The target is a bacterial DNA-deoxyinosine glycosylase.

Target sequence: MSPTPSPTLHSFAPIEAPDAKVLVLGSMPGAASLTAGRYYAHPQNRFWPIMGTAVGAGPELAYEQRLERLRAAGIALWDVLAECEREGSLDSAIRDETAVANDFPGFLARHRQVRTLLFNGAKAEHAFRRFVLKPLARPDLILRRLPSTSPANASQRNETKWTAWREALREAGVAVAD

Starting binder: MFVDYAKLSKEERAAYLLRRFRERGLDKGPDKEQAEELAERILEAEDEDEEIDAAVEVFEGNDAMMFSIEDLLYA

Folding the sequences together gives this model.
Amino acid sequence: MSPTPSPTLHSFAPIEAPDAKVLVLGSMPGAASLTAGRYYAHPQNRFWPIMGTAVGAGPELAYEQRLERLRAAGIALWDVLAECEREGSLDSAIRDETAVANDFPGFLARHRQVRTLLFNGAKAEHAFRRFVLKPLARPDLILRRLPSTSPANASQRNETKWTAWREALREAGVAVAD
Amino acid sequence: MFVDYAKLSKEERAAYLLRRFRERGLDKGPDKEQAEELAERILEAEDEDEEIDAAVEVFEGNDAMMFSIEDLLYA
């Protein structure tokens, strides 16, 4: 019996406007986000509450309104990986040879003001360094890991996470609410 | 059978991951020593980011394993 091919996961198009100041990166959308077709859709993900306090893009707004607030603030969103395969729905193997990174040279050429990449968690930073950073040849980029907003990371004090996100956005040139 | 990894204590997370690796067959994943080292590092970790750092360090040279952790949590 022939094996069934593993499904290919596809990440989303970036959230962007021409005057973006900072790019926020995850590694690949989680299951809830893929199902919903929306960035950071898991109800326990802290991303949208944090964006609410930082730039008014909170969970009380409809999703498209949240995106408009991010754009107005100069915040772009993307993920490091464009596609990958996994073996089975809960299998432990994302195959390195099937992982394809997004077109970061193209994105950065369109967004020449972006100097800072903010990684939402360790996985995003490791993925970027593994698949993108060396061939990109951009030692001028400011690469900064922020505490993951994922539900698995929710058990620690939220104030520390909010402070780290607010400071990083402010340092990247975003007008952050006090 | 879905497990909400975010609600597990770090001890439960270590046990869960080690069990999942054993169920997948350790000859296709980390060897027994690596799996046990990762479980111990998870017990020391303060958060998910430190768990990912531990996986990268323990599984250096087998990057597929570090990318599977999030799929185990939320798939």
């Amino acid at each position: 019996m022939s094996p069934t091919p593993s499904p290919t996961l596809h990440s989303f198009a970036p959230i962007e406007a021409p005057d973006a100041k900072v790019l926020v990166l995850g590694s690949m959308p989680g299951a809830a986000s893929l199902t919903a077709g929306r960035y950071y859709a898991h109800p326990q993900n802290r991303f949208w509450p944090i964006m609410g306090t930082a730039v008014g893009a909170g969970p009380e707004l409809a999703y498209e309104q949240r995106l408009e607030r991010l754009r107005a603030a100069g915040i772009a969103l993307w993920d490091v990986l464009a596609e990958c395969e996994r073996e089975g729905s809960l299998d432990s193997a994302i195959r390195d040879e099937t992982a394809v990174a997004n077109d970061f040279p193209g994105f950065l050429a369109r967004h020449r003001q972006v100097r800072t990449l903010l990684f939402n968690g360790a996985k995003a930073e490791h993925a970027f360094r593994r698949f993108v950073l060396k061939p990109l040849a951009r030692p001028d980029l400011i690469l900064r890991r922020l505490p993951s907003t994922s539900p698995a990371n929710a058990s620690q004090r939220n104030e520390t996470k909010w402070t780290a996100w607010r400071e990083a956005l402010r340092e990247a040139g975003v007008a952050v609410a006090d | 059978m879905f497990v909400d990894y975010a609600k597990l204590s770090k001890e439960e997370r270590a046990a869960y991951l080690l069990r999942r690796f054993r169920e997948r067959g350790l000859d296709k994943g980390p060897d027994k020593e690596q799996a046990e080292e990762l479980a111990e590092r998870i017990l020391e970790a303060e958060d998910e980011d430190e768990e990912i750092d531990a996986a990268v360090e323990v599984f250096e040279g087998n990057d597929a394993m570090m990318f599977s952790i999030e799929d185990l949590l939320y798939a």

All structures and outcomes here are computed predictions, not laboratory measurements.

## Variant 1

We begin by changing binder Arg24 to Gly and Asp53 to Glu, and the variant comes out behind in the prediction. Arg24 only grazes the target, while Asp53 hydrogen-bonds to target His126 and forms a salt bridge with target Arg145. A longer acid may fit poorly there, but the variant has no reliable placement to inspect. The starting binder remains our parent sequence until something comes out ahead.

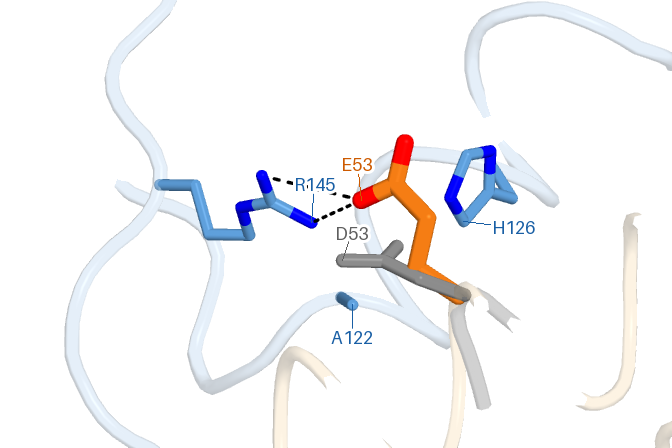
Binder Asp53 to Glu, with the old side chain gray, the new one orange, and target Ala122, His126 and Arg145 blue. Only one of the repeated predictions is pictured each time, with dashes for its possible hydrogen bonds; the text goes by what most predictions agree on, which may be fewer bonds.

## Variant 2

Binder Asp63 to Gln with Ala75 to Tyr comes out about level. Asp63 has mixed surroundings, attracted to target Arg130 but close to the negative target Asp96, and Ala75 hardly engages. Removing the charge could be an even trade, though the new placement is uncertain. We keep neither change.

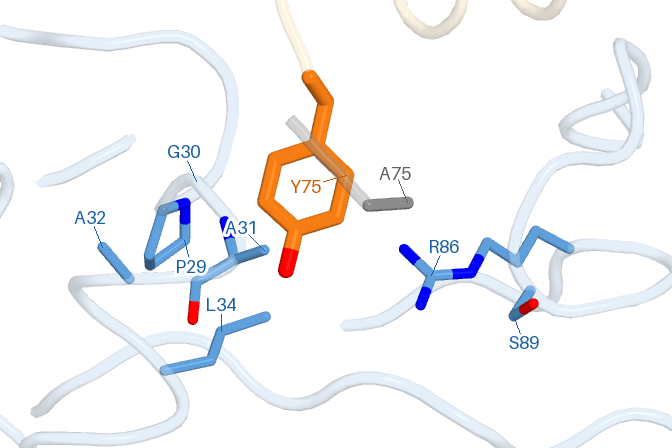
Binder Ala75 to Tyr, overlaid on the parent pose near target Pro29, Arg86 and Ser89.

## Variant 3

With binder Ala6 to Gly and Glu48 to Tyr, the design comes out ahead in the prediction. Position 48 gives up hydrogen bonds to target Ser148 and Ser150, but now rests against target Ala152 and Asn153, keeping its backbone hydrogen bond to the latter. A ring may suit this loop, which Gly6 only brushes. The binder also shifts, bringing its Asp63 against target Phe131 and taking its Phe67 off target Ile94. Both changes carry forward.

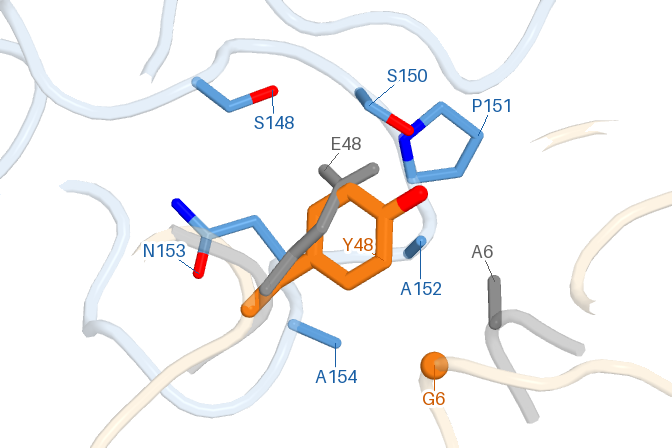
Binder Glu48 to Tyr and Ala6 to Gly beside target Ser148, Ala152 and Asn153.

## Variant 4

Returning binder Gly6 to Ala and changing Tyr74 to Pro puts the variant far behind. Both original residues lightly touch target Pro151 and Ala152. Proline might constrain the binder's tail, but the variant cannot be placed reliably, and these faint contacts do not explain the drop.

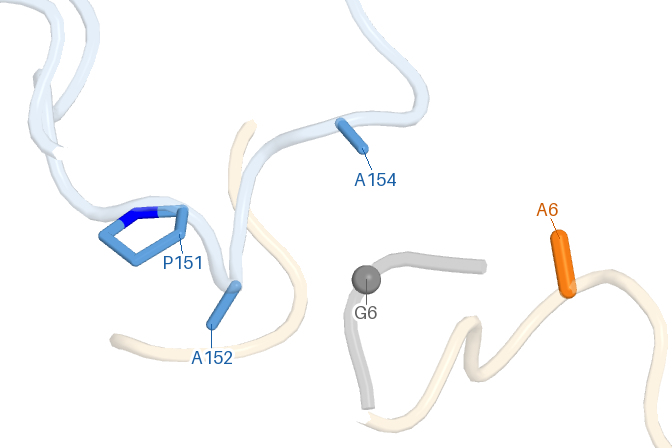
Binder Gly6 to Ala, overlaid on the parent pose near target Pro151, Ala152 and Ala154.

## Variant 5

Next come binder Asp49 to Ala and Phe67 to Leu, which fall far behind in the prediction. Asp49 hydrogen-bonds to the backbone of target Ala122 and Ser148, something a methyl group cannot do. Phe67 lies against target Leu81 and Phe131, where leucine offers less surface. Either loss could matter, and no dependable arrangement emerges.

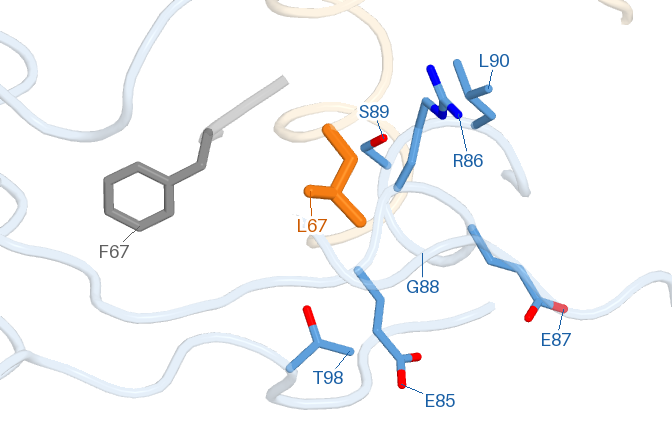
Binder Phe67 to Leu, overlaid on the parent pose near target Arg86, Glu87 and Leu90.

## Variant 6

Changing binder Val56 to Phe and Asp63 to Phe brings the design out ahead. Phe56, on helix 3, keeps contact with target His126 and adds Lys123. Phe63, on helix 4, gives up the salt bridge to target Arg130, settles among target Leu81, Lys123, Ala127 and Phe131, and makes a backbone hydrogen bond to target Asp96. This largely nonpolar patch plausibly prefers a ring to an acid, although we cannot separate the changes. Both join the parent sequence.

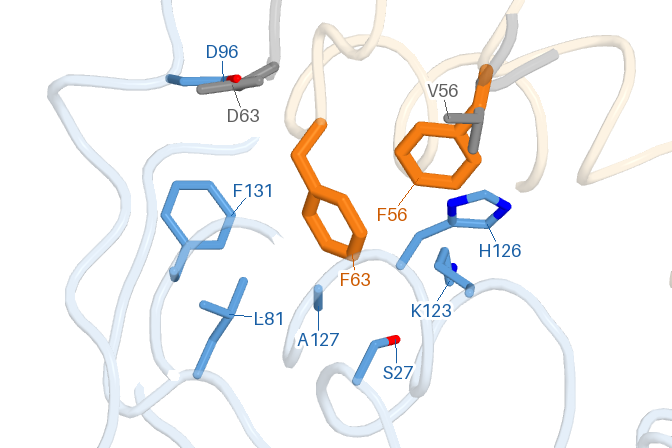
Binder Asp63 to Phe and Val56 to Phe among target Leu81, Lys123, His126 and Phe131.

## Variant 7

The prediction places binder Gly6 to Trp with Asp53 to Phe far behind. Phenylalanine cannot reproduce the acid's polar bonds to target His126 and Arg145, and tryptophan may crowd the loop around target Ala152. Without a trustworthy placement, both explanations are tentative.

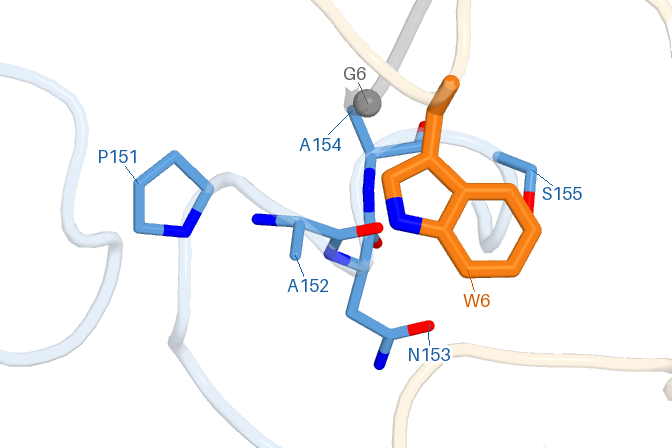
Binder Gly6 to Trp, overlaid on the parent pose beside target Pro151 through Ser155.

## Variant 8

Binder Ser68 to Leu and Tyr74 to Gln come out ahead together. Ser68 hydrogen-bonds to the backbone of target Glu87 and touches target Leu90, while Tyr74 leans on target Pro151. Neither replacement holds a consistent contact, so the gain goes unexplained. We keep both.

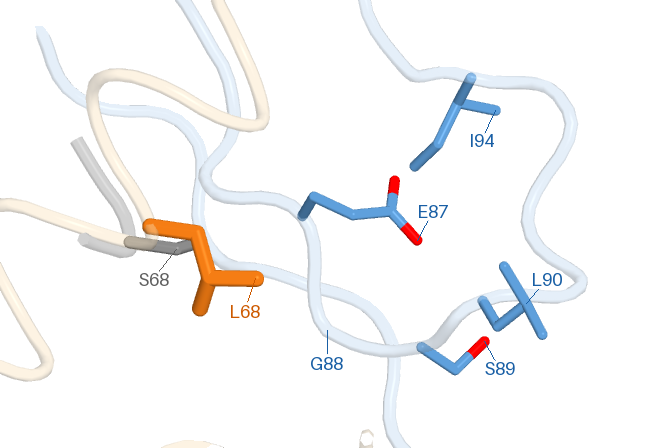
Binder Ser68 to Leu near target Glu87, Leu90 and Ile94.

## Variant 9

Now binder Met66 to Gln is paired with Phe67 to Tyr, and the variant comes out behind. Position 66 makes little contact either way. Phe67 nestles against target Met28, Leu81, Cys84 and Lys123, whereas Tyr67 meets target Lys123 and Ala127. The binder shifts, and its Phe63 loses target His126 and Ala127. Perhaps the original pocket has no place for a hydroxyl.

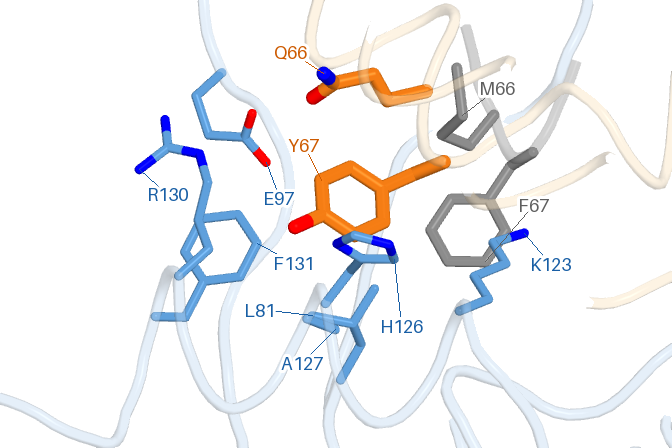
Binder Phe67 to Tyr and Met66 to Gln near target Leu81, Lys123 and Ala127.

## Variant 10

Binder Arg24 to Lys with Ile52 to Val moves ahead in the prediction. Lys24 has no lasting contact, and Val52 touches target Ala122 and Lys123 just as isoleucine does. Elsewhere, target Arg86 gains packing from binder Phe67 and a salt bridge from binder Glu70, while target Leu90 loses binder Asp31. The smaller valine may let the helices settle differently. Both changes stay.

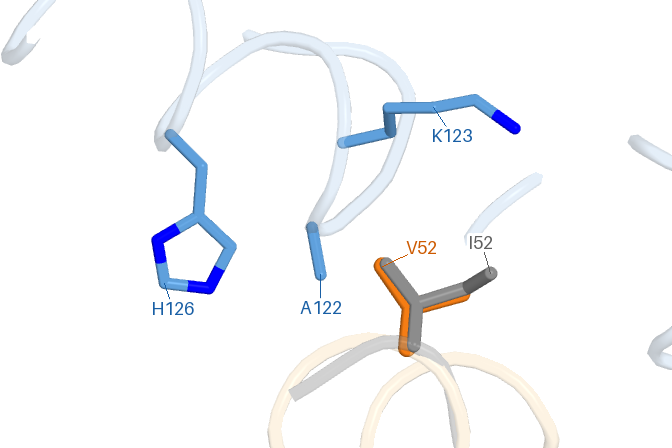
Binder Ile52 to Val beside target Ala122, Lys123 and His126.

## Variant 11

Taking binder Phe63 to Asp and Phe67 to Asp leaves the design far behind. The rings cover a broad target surface, including Met28, Leu81, Ala127 and Phe131. In the shifted complex, Asp63 finds no regular partner and Asp67 pairs with target Arg130. Salt bridges apparently cannot replace that nonpolar packing.

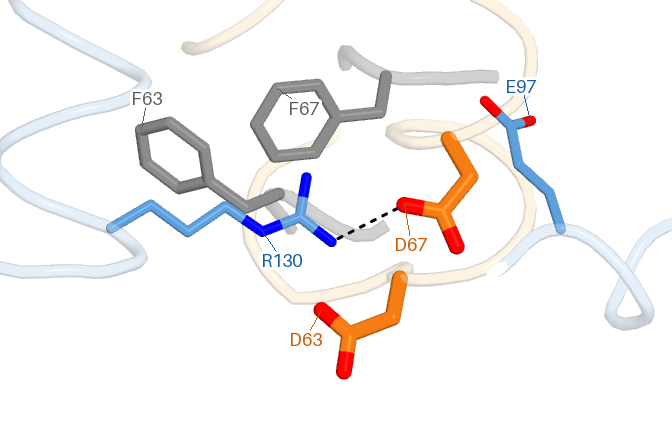
Binder Phe63 to Asp and Phe67 to Asp near target Glu97 and Arg130, with the parent overlaid on the new pose.

## Variant 12

With binder Lys24 to Glu and Phe63 to Tyr, the variant comes out behind in the prediction. Position 24 stays out of the interface. Tyr63 retains most of the ring's contacts and adds a hydrogen bond to the backbone of target Lys123, but loses target Arg130, while binder Met66 loses target Lys123. The new bond may not repay the cost of burying a hydroxyl.

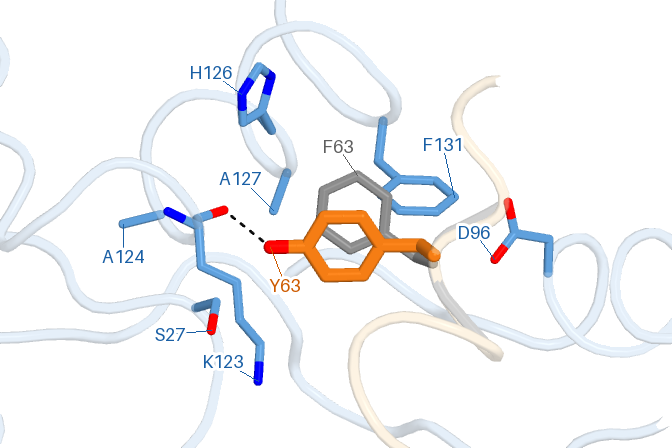
Binder Phe63 to Tyr among target Asp96, Lys123, His126 and Phe131.

## Variant 13

Binder Asp49 to Arg plus Leu68 to Met lands far behind. Leu68 only skims the target, so suspicion falls on position 49. Arginine is long, positive and unable to accept hydrogen bonds from the backbone of target Ala122 and Ser148. There is no reliable complex to confirm this reading.

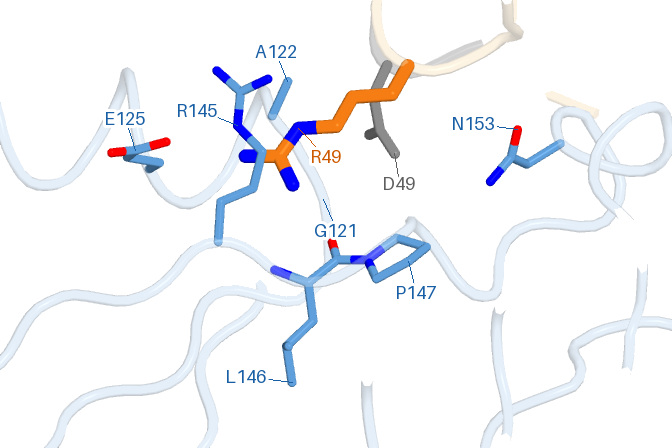
Binder Asp49 to Arg, overlaid on the parent pose near target Gly121, Ala122 and Arg145.

## Variant 14

Changing binder Leu26 to Thr and Val52 to Leu sends the design far behind in the prediction. Thr26 only grazes target Leu90, where leucine sits firmly. Leu52 keeps target Ala122 but loses Lys123, and binder Gly61 loses its backbone hydrogen bond to target Arg130. Isoleucine and valine both reach target Lys123, so branching near the backbone may suit position 52.

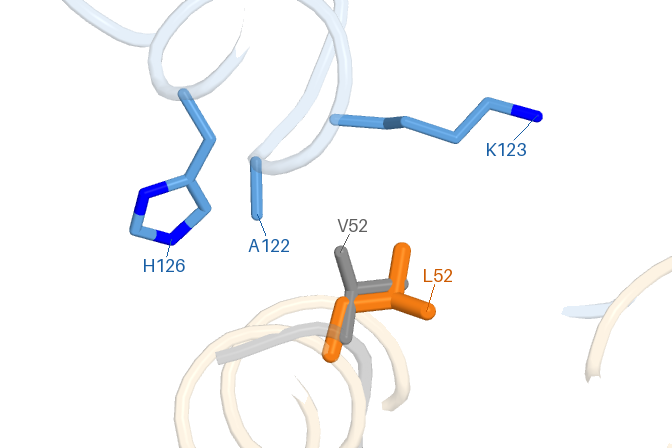
Binder Val52 to Leu beside target Ala122, Lys123 and His126.

## Variant 15

Binder Glu60 to Asp with Phe63 to Asp comes out far behind. Neither acid at 60 holds on to the target. Asp63 forms a salt bridge with target Arg130, but sacrifices the ring's packing and approaches the negative target Glu97. Lost packing and charge repulsion are the likely costs.

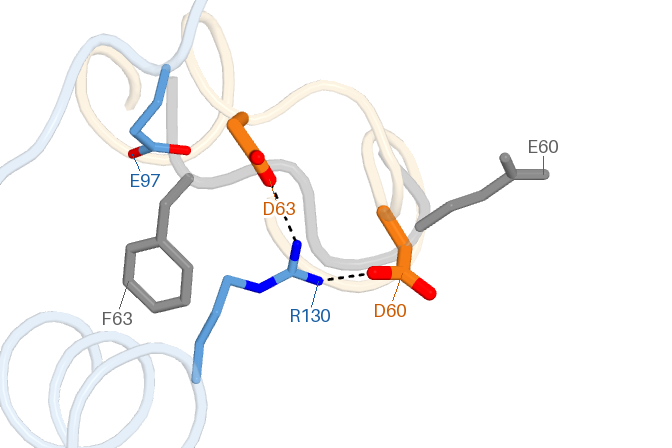
Binder Phe63 to Asp and Glu60 to Asp near target Glu97 and Arg130, with the parent overlaid on the new pose.

## Variant 16

For binder Gly6 to Ala and Phe67 to Trp, the prediction puts the variant far behind. Position 6 remains marginal. Trp67 keeps target Leu81, Cys84 and Lys123 but loses Ser27, Met28 and Arg86, suggesting that the larger ring fits poorly. Alanine may contribute too, since it also appears in variant 4.

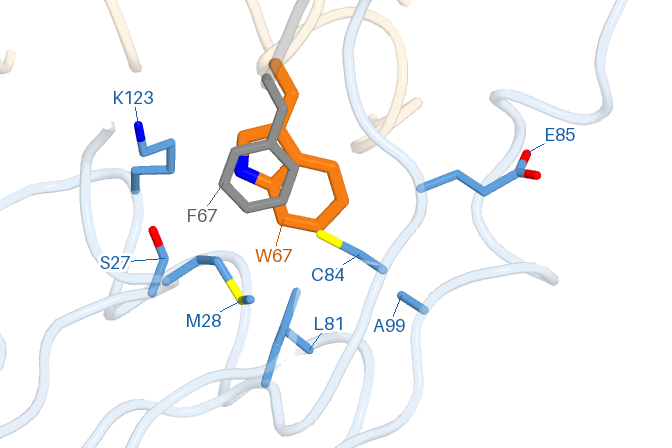
Binder Phe67 to Trp among target Met28, Leu81, Cys84 and Lys123.

## Variant 17

Binder Asp4 to Thr and Asp71 to Tyr together fall far behind. Asp4 scarcely reaches target Gln44, whereas Asp71 forms a salt bridge with target Arg86. Losing that charge pair is a plausible cause, though the variant's placement is unresolved.

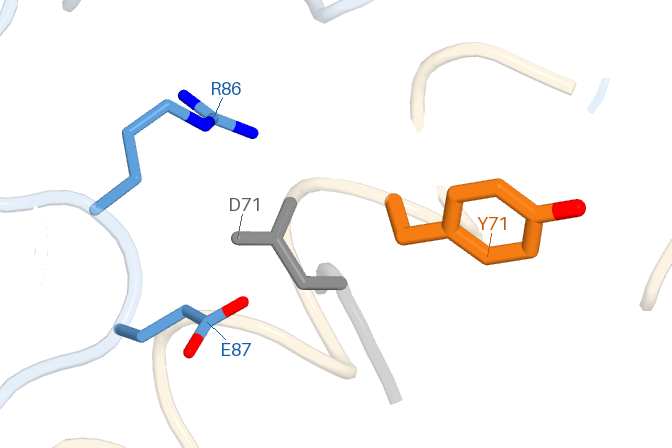
Binder Asp71 to Tyr, overlaid on the parent pose beside target Arg86 and Glu87.

## Variant 18

With binder Gln34 to Leu and Asn62 to Phe, the design comes out far behind in the prediction. Position 34 has no consistent partner before or after. Asn62 hydrogen-bonds to the backbone of target Ile94, while Phe62 merely brushes target Ser92 and Asp96. Binder Phe63 and Phe67 also lose target Lys123, so the asparagine may help position helix 4.

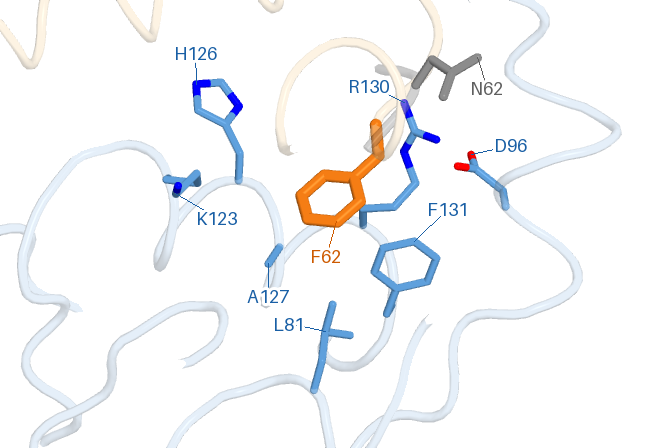
Binder Asn62 to Phe with target Asp96, Lys123 and Phe131.

## What the target wants

The best design is variant 10, far ahead of the start in the prediction. It carries Gly6, Lys24, Tyr48, Val52, Phe56, Phe63, Leu68 and Gln74.

Final binder: MFVDYGKLSKEERAAYLLRRFREKGLDKGPDKEQAEELAERILEAEDYDEEVDAAFEVFEGNFAMMFLIEDLLQA

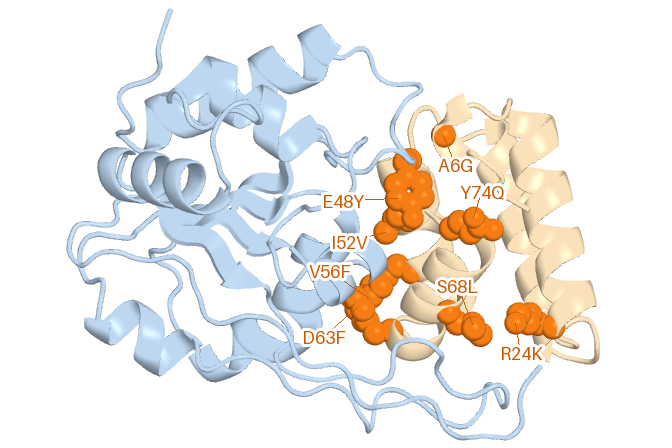
The final complex, with the target pale blue, the binder pale orange and side chains that differ from the start as orange spheres.

Because the changes come in pairs, individual preferences are inferences. On binder helix 3, the predictions favor Asp49 against the target backbone, Asp53 beside target His126 and Arg145, a compact Val52, and rings at 48 and 56. On helix 4, they favor phenylalanine at 63 and 67 for the nonpolar surfaces around target Lys123, with acids at 70 and 71 facing target Arg86. In the binder's loops, they favor a tiny Gly6, a hydrophobic Leu26 and a hydrogen-bonding Asn62.

They disfavor replacing the binder's aspartates at 49, 53 or 71, putting an acid or a hydroxyl at 63 or 67, and enlarging the ring at 67.